# Editing a nanobody against a leucine-rich repeat protein

The target was Leucine Rich repeats (2 copies), from Rubripirellula obstinata.

Target sequence: MQANVQCVYLRCLPANDNDLRAIGSFHRCEAIDLGGTDISDAGVHHLVGMTNLQYLFLWHTGISDASVDSITNLPQLQILSVYNTAITDHGVKILNRSLPNCLICLEDDRYLFGDYRDSEALNLFLAT

Starting nanobody, numbered sequentially along the chain: QVQLVESGGGLVQAGGSLRLSCAASGRTSGIFVMAWFRQAPGKEREFVAAVYRDGNTNYADSVKGRFTISRDNAKNTVFLQMNSLKPEDTAVYYCAAANIYGGRFTARLARYWGQGTQVTVSS

Here is the predicted structure of the unmutated complex.
């Protein structure tokens, strides 16, 4: 799996923490959609080295505040979706403090981004 | 679904005060930010103030020092205390809400809107 992979889209697939170990090698990857997958906090740890990530969708996964430290190590993160997870208001406050320019979505964000695979809709949102 | 209902608008003389309220009902446990926007005739809707569930606040420069936003998390109600009102504050004031944190809260980010309440400041 090669350094030129820029996007990983696994939404609602039975992806798990083992799959994230391989994905974590895509160091140039800018976007990952793992919403509705079987990942947990241990899986999120594999993402720590992906310093080019800008968009991370983790909604409907088994993550919790234990993932917050790993997520705060993603310095370029602009959009983080974590609705229907075990991340608490405490975790959200830490995320905002560490990543003050990152938009944290705590509910279904399709009203903002559509299905983000439509890069035109996301590009329009980011341009404004 | 979430419904937002504003109250407290009206007519006031310049230099006076008003207090706006907005009550949220429905699935309100998912509301992290509540905010006020306003729209004067012939102008675009503009941000006034926001308050987050953790108590963090933001204000537009044009109202800073004169307006205070606060919220009662138990009742899912946001308030806007407006002091030292000017004719330029005349607008329809809209309550807005979403379950997001971070960045600058703009009208595009709002998921839920109230019907608006008129504030008129006479000279």
């Amino acid at each position: 799996m090669q350094a030129n992979v820029q996007c990983v889209y696994l939404r609602c697939l039975p992806a798990n923490d083992n799959d994230l170990r391989a994905i974590g090698s895509f160091h140039r990857c800018e976007a990952i959609d793992l919403g509705g997958t079987d990942i947990s906090d241990a899986g999120v740890h594999h993402l720590v080295g992906m310093t080019n990530l800008q968009y991370l969708f983790l909604w409907h996964t088994g993550i919790s505040d234990a993932s917050v430290d790993s997520i705060t190590n993603l310095p370029q993160l602009q959009i983080l979706s974590v609705y229907n997870t075990a991340i608490t208001d405490h975790g959200v406050k830490i995320l905002n403090r560490s990543l003050p320019n990152c938009l944290i979505c705590l509910e279904d964000d399709r009203y903002l981004f559509g299905d983000y695979r439509d890069s035109e809709a996301l590009n329009l949102f980011l341009a404004t | 679904q979430v419904q937002l209902v504003e109250s407290g608008g009206g007519l006031v003389q310049a230099g006076g005060s008003l207090r706006l309220s907005c009550a949220a009902s429905g699935r309100t446990s998912g509301i992290f930010v509540m905010a006020w926007f306003r729209q004067a005739p012939g102008k675009e809707r503009e941000f006034v103030a926001a308050v987050y569930r953790d108590g963090n606040t933001n204000y537009a420069d044009s109202v800073k020092g004169r307006f205070t936003i606060s919220r009662d998390n138990a009742k899912n109600t946001v308030f806007l205390q407006m002091n030292s009102l000017k004719p330029e504050d005349t607008a329809v004031y809209y309550c807005a809400a979403a379950n997001i944190y971070g960045g600058r809260f703009t009208a595009r980010l709002a998921r839920y809107w109230g019907q608006g309440t008129q504030v008129t400041v006479s000279s």

Every structure and binding effect described here was predicted by computation, not measured.

## CDR3 and the target's strand

Trial 1 applied p.Tyr101Asp+p.Gly102Ala to the starting design, the initial reference. In CDR3, Tyr101 lay against target Val92 and Asn96 and made a backbone hydrogen bond with Ile104, while Gly102 grazed target Asn96, Cys102 and Leu103. Scoring the pair suggested much poorer binding. No reliable pose emerged, and neither edit could be blamed alone.

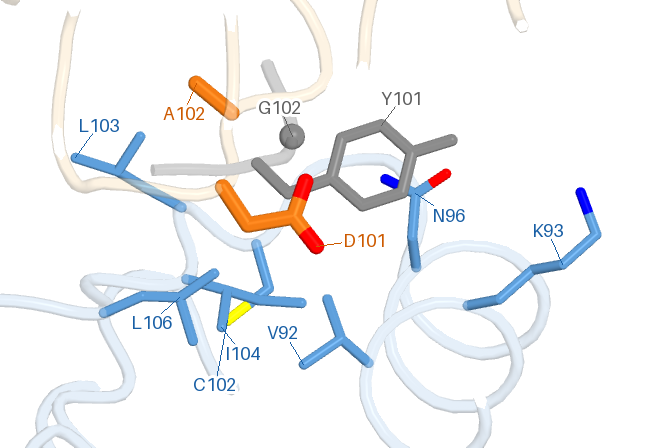
p.Tyr101Asp+p.Gly102Ala laid onto the reference pose near target Val92, Asn96 and Ile104, with old side chains gray, new ones orange and target residues blue. These views use one predicted model apiece and draw its polar contacts as dashes; the description keeps to bonds found in a majority of the models.

Trial 2 made p.Ile100Ser+p.Arg108Asp. Ile100 rested on target Leu103, and Arg108 touched target Phe125 and hydrogen-bonded to the backbone of Leu112. With both edits, the binder was predicted to fall far behind the reference. Its placement became uncertain, perhaps through lost hydrophobic contact, the charge reversal, or both.

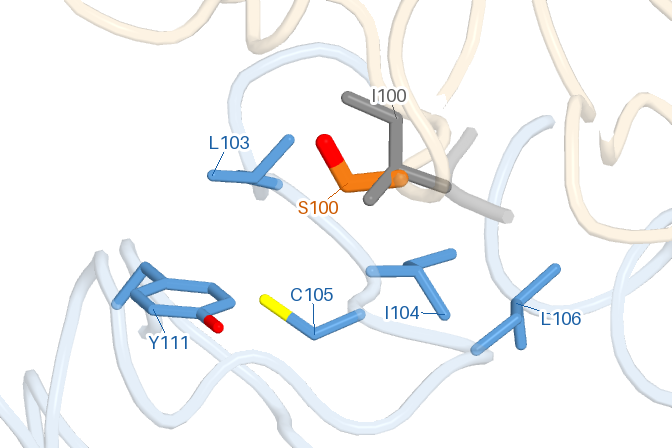
p.Ile100Ser near target Leu103, Cys105 and Tyr111.

## CDR2 and target Asp89

Trial 3 made p.Arg53Lys, where the arginine formed a salt bridge with Asp89 on a target helix. The edit was a predicted gain for binding and became part of the reference. Lysine kept the bridge, and binder Tyr101 gained a hydrogen bond to target Asn96. The slimmer cation may have let the loops settle more comfortably.

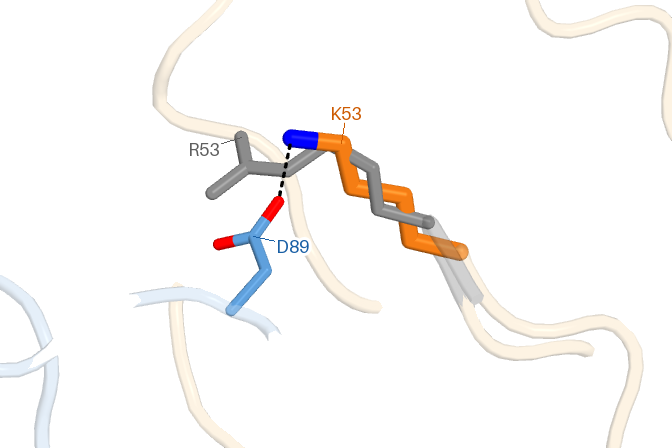
p.Arg53Lys beside target Asp89.

## CDR3 along target residues 104 to 107

Trial 4 made p.Tyr101Trp, replacing the tyrosine that contacted target Val92, Asn96 and Ile104. Scoring it suggested far weaker binding. The model could not place the binder with confidence, possibly because the larger ring did not fit between the target's helix and strand.

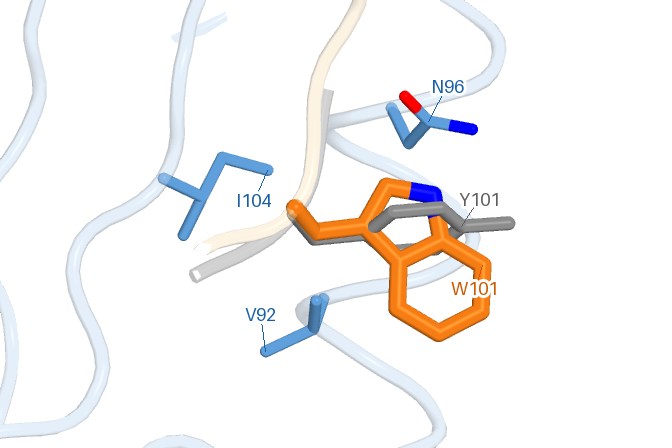
p.Tyr101Trp near target Val92, Asn96 and Ile104.

Trial 5 replaced the same tyrosine with p.Tyr101Leu. With leucine there, the binder was expected to underperform the reference. Leu101 kept the backbone bond to target Ile104 and still touched Asn96, but lost the Val92 contact and the hydrogen bond to Asn96. A new hydrogen bond from binder Tyr112 to target Glu107 apparently did not compensate.

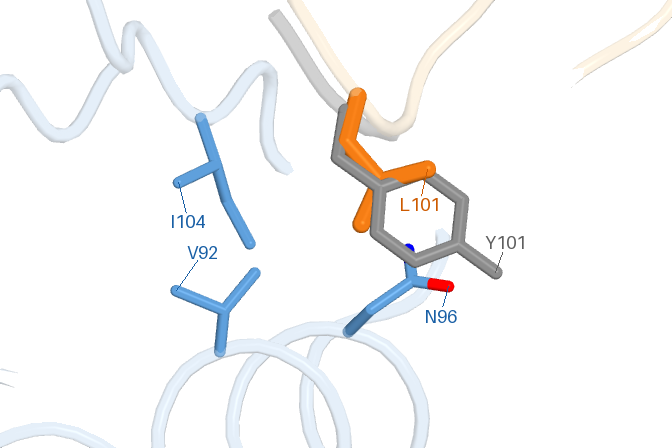
p.Tyr101Leu near target Val92, Asn96 and Ile104.

Trial 6 made p.Asn99Glu. Asn99 lay against target Leu106 and Glu107 and bonded to the Leu106 backbone through both its main chain and its side chain. The edit was a large predicted loss. Glutamate kept the packing and the main-chain bond, but its carboxylate could not donate a hydrogen bond as the amide had. Binder Phe32 gained contact with target Asp89, while the Tyr101 bond to Asn96 and the salt bridge from binder Arg111 to Glu107 disappeared. Placing an acid beside Glu107 probably added repulsion.

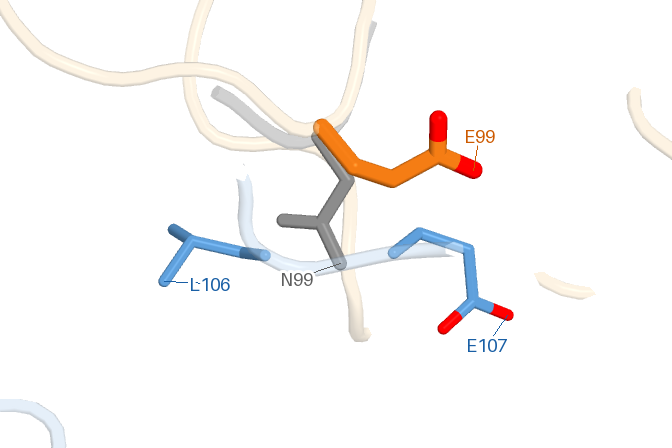
p.Asn99Glu beside target Leu106 and Glu107.

## The far end of CDR3

Trial 7 made p.Tyr112Pro, at a binder residue that only brushed target Glu107. Scoring it suggested much poorer binding, with no dependable pose. So faint a contact could not explain this; proline, which restricts the backbone and lacks an amide hydrogen, may have distorted the base of the loop.

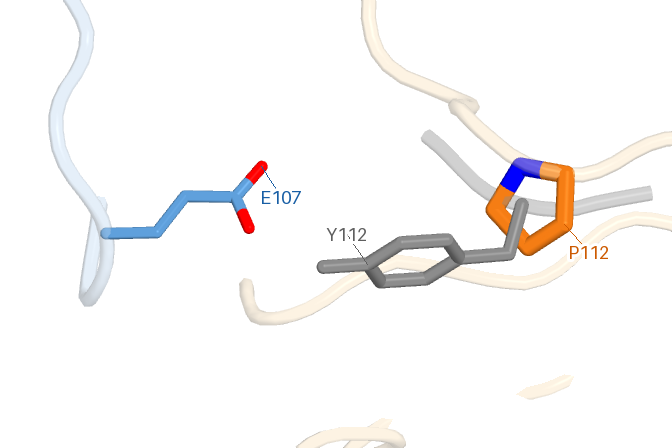
p.Tyr112Pro near target Glu107.

Trial 8 made p.Arg111Asn. Binder Arg111 lay against target Tyr111, formed a salt bridge with Glu107 and hydrogen-bonded to the Asp108 backbone. With asparagine, the binder was predicted to trail the reference badly. No trustworthy pose was found. A short, neutral amide presumably lacked the reach and charge for this acidic loop.

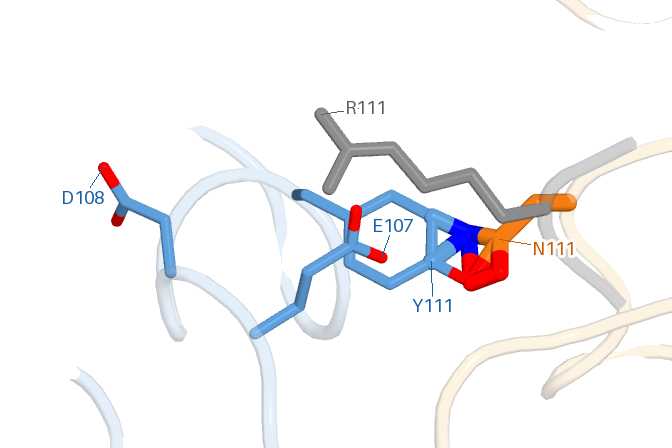
p.Arg111Asn near target Glu107, Asp108 and Tyr111.

## The middle of CDR3

Trial 9 made p.Tyr101Thr, removing the ring that touched target Val92 and Asn96 beside the backbone bond to Ile104. The edit was a predicted gain and joined Lys53 in the reference. Thr101 gave up the helix contacts, kept the backbone bond and packed against Ile104 itself. Threonine branches at its beta carbon and favors extended backbones, so it may have supported pairing with the target's strand in a way leucine had not.

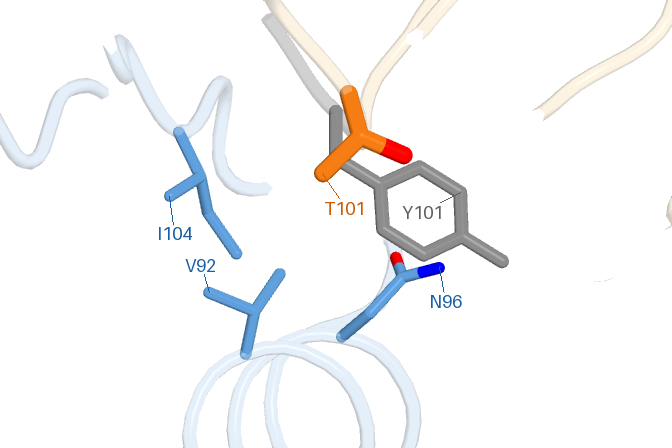
p.Tyr101Thr near target Val92, Asn96 and Ile104.

Trial 10 made p.Thr101Asp, changing the residue now paired with target Ile104. Scoring it suggested a steep drop in binding, and the pose became unreliable. Aspartate is close to threonine in size, so its charge near hydrophobic side chains and its poor strand preference were the likelier causes.

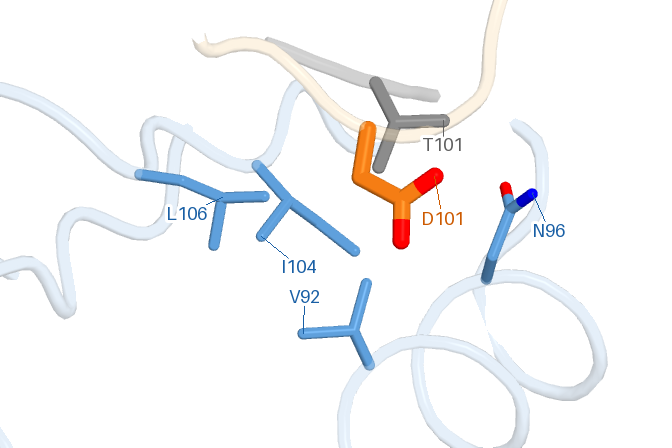
p.Thr101Asp laid onto the reference pose near target Val92, Ile104 and Leu106.

Trial 11 made p.Gly102Ala+p.Arg108Phe. Gly102 lightly touched target Asn96, Pro100, Cys102 and Leu103, while Arg108 now met target Phe125 and hydrogen-bonded to Thr128. With this pair, the binder was expected to underperform the reference by a wide margin. It docked differently, with Ala102 on target Leu106 and Phe108 against Asp89, His90 and Lys93, making a backbone hydrogen bond to the lysine. Either edit could have unsettled the earlier arrangement.

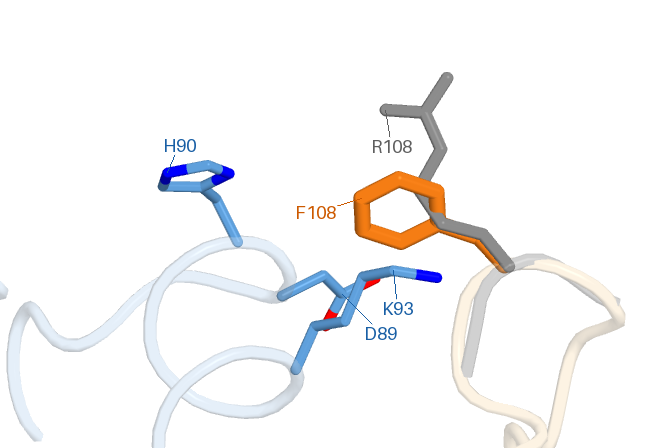
p.Arg108Phe near target Asp89, His90 and Lys93, with the old binder laid onto the new pose.

## Loop contacts around the central strand

Trial 12 made p.Asn99Gly+p.Tyr112Ile. Asn99 was doubly bonded to target Leu106, and binder Tyr112 skimmed Glu107. The pair was a predicted loss. Gly99 made backbone bonds with target Leu106 and Glu107, Ile112 had no consistent contact, and binder Ile100 lost its packing on Leu103. Glycine may have loosened the loop, though the edits were not separated.

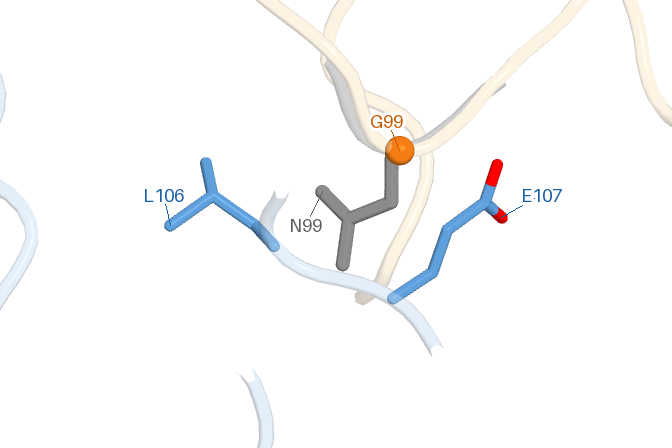
p.Asn99Gly beside target Leu106 and Glu107.

Trial 13 made p.Lys53Val+p.Ile100Leu. Lys53 held the salt bridge to target Asp89, and Ile100 touched target Leu103 and Cys105. Scoring the pair suggested far poorer binding, without a credible pose. Valine cannot form a salt bridge, which made it the likelier cause, although it was not tested alone.

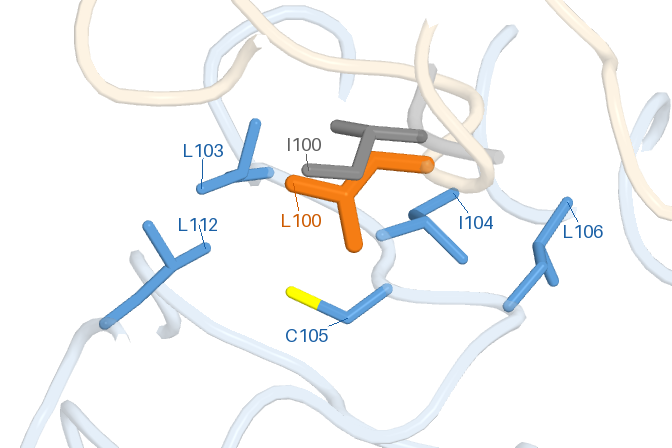
p.Ile100Leu laid onto the reference pose near target Leu103, Cys105 and Leu112.

Trial 14 made p.Thr101Arg, again at the partner of target Ile104. With arginine, the binder was predicted to lag far behind the reference, and its position was unresolved. Together with the aspartate result, this suggested that the site disfavored either charge, though arginine's length may also have mattered.

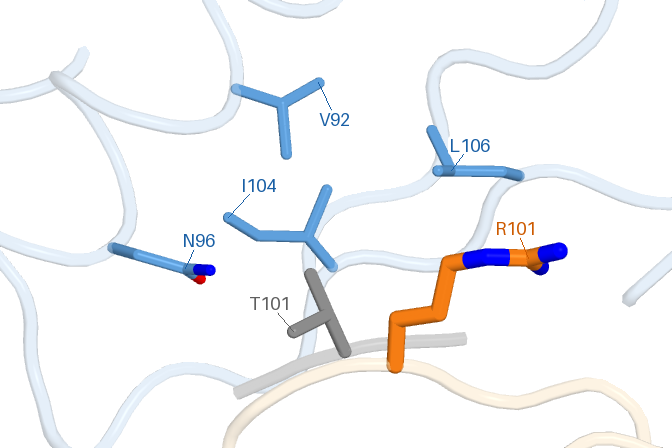
p.Thr101Arg near target Val92, Asn96 and Ile104.

Trial 15 made p.Arg111Glu, reversing the charge of the binder residue that contacted target Glu107, Asp108 and Tyr111. The edit was a predicted loss. The binder adopted another pose, in which Glu111 formed a salt bridge with target Arg97. Repulsion from the acidic loop probably displaced it, and the alternative partner may explain why the loss was smaller than with asparagine.

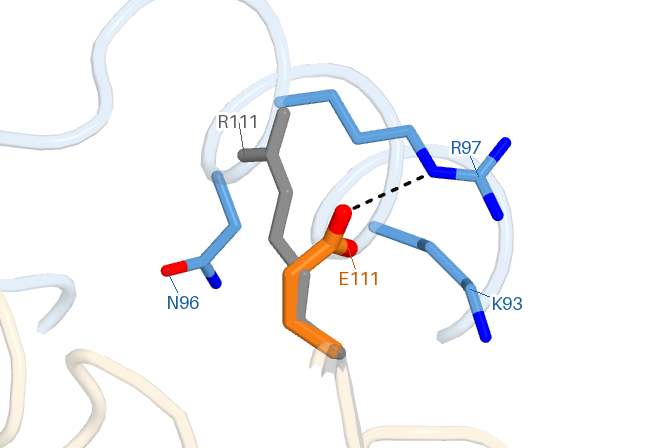
p.Arg111Glu near target Lys93, Asn96 and Arg97, with the old binder laid onto the new pose.

Trial 16 made p.Phe32Tyr+p.Ile100Leu. Phe32, in CDR1, lay against target Val92 and Leu106, and Ile100 against Leu103 and Cys105. Scoring the pair suggested better binding, and it became the reference. Tyr32 kept both contacts, while Leu100 kept only Leu103. The contacts did not explain the gain, and neither edit could take the credit alone.

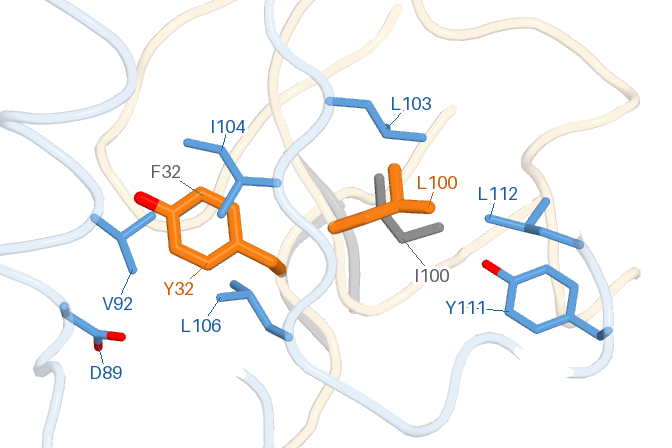
p.Phe32Tyr+p.Ile100Leu near target Val92, Leu103 and Leu106.

## The whole interface

The best design carried p.Phe32Tyr+p.Arg53Lys+p.Ile100Leu+p.Tyr101Thr. It had a confidently modelled interface and was predicted to bind far better than the starting nanobody.

Final sequence: QVQLVESGGGLVQAGGSLRLSCAASGRTSGIYVMAWFRQAPGKEREFVAAVYKDGNTNYADSVKGRFTISRDNAKNTVFLQMNSLKPEDTAVYYCAAANLTGGRFTARLARYWGQGTQVTVSS

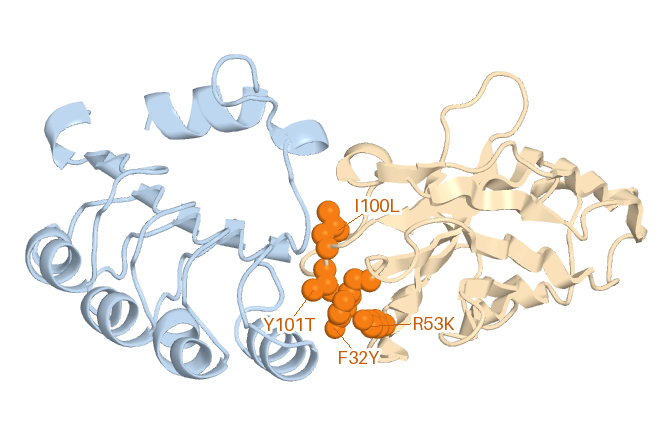
The final complex, with the target pale blue, the binder pale orange and the side chains changed from the start as orange spheres.

The predictions favored a CDR3 running along the target's strand, with backbone bonds from binder Asn99, Thr101 and Gly103 to target Leu106, Ile104 and Pro100, respectively. Position 99 suited an amide able to donate a further hydrogen bond, and position 101 did best with small, neutral, beta-branched threonine. Around them, the preferred design placed an aromatic ring at 32 on target Val92 and Leu106, and leucines at 100 and 109 on target Leu103, with Leu109 also reaching Leu112. Two positive charges completed the interface: binder Lys53 at target Asp89 and binder Arg111 at target Glu107.

The predictions disfavored glutamate at binder position 99, charged residues, tryptophan or leucine at 101, asparagine or glutamate at 111, and proline at 112. Changes to binder Gly102 and Arg108, and removal of the charge at 53, also fared poorly, but were tested only alongside other edits.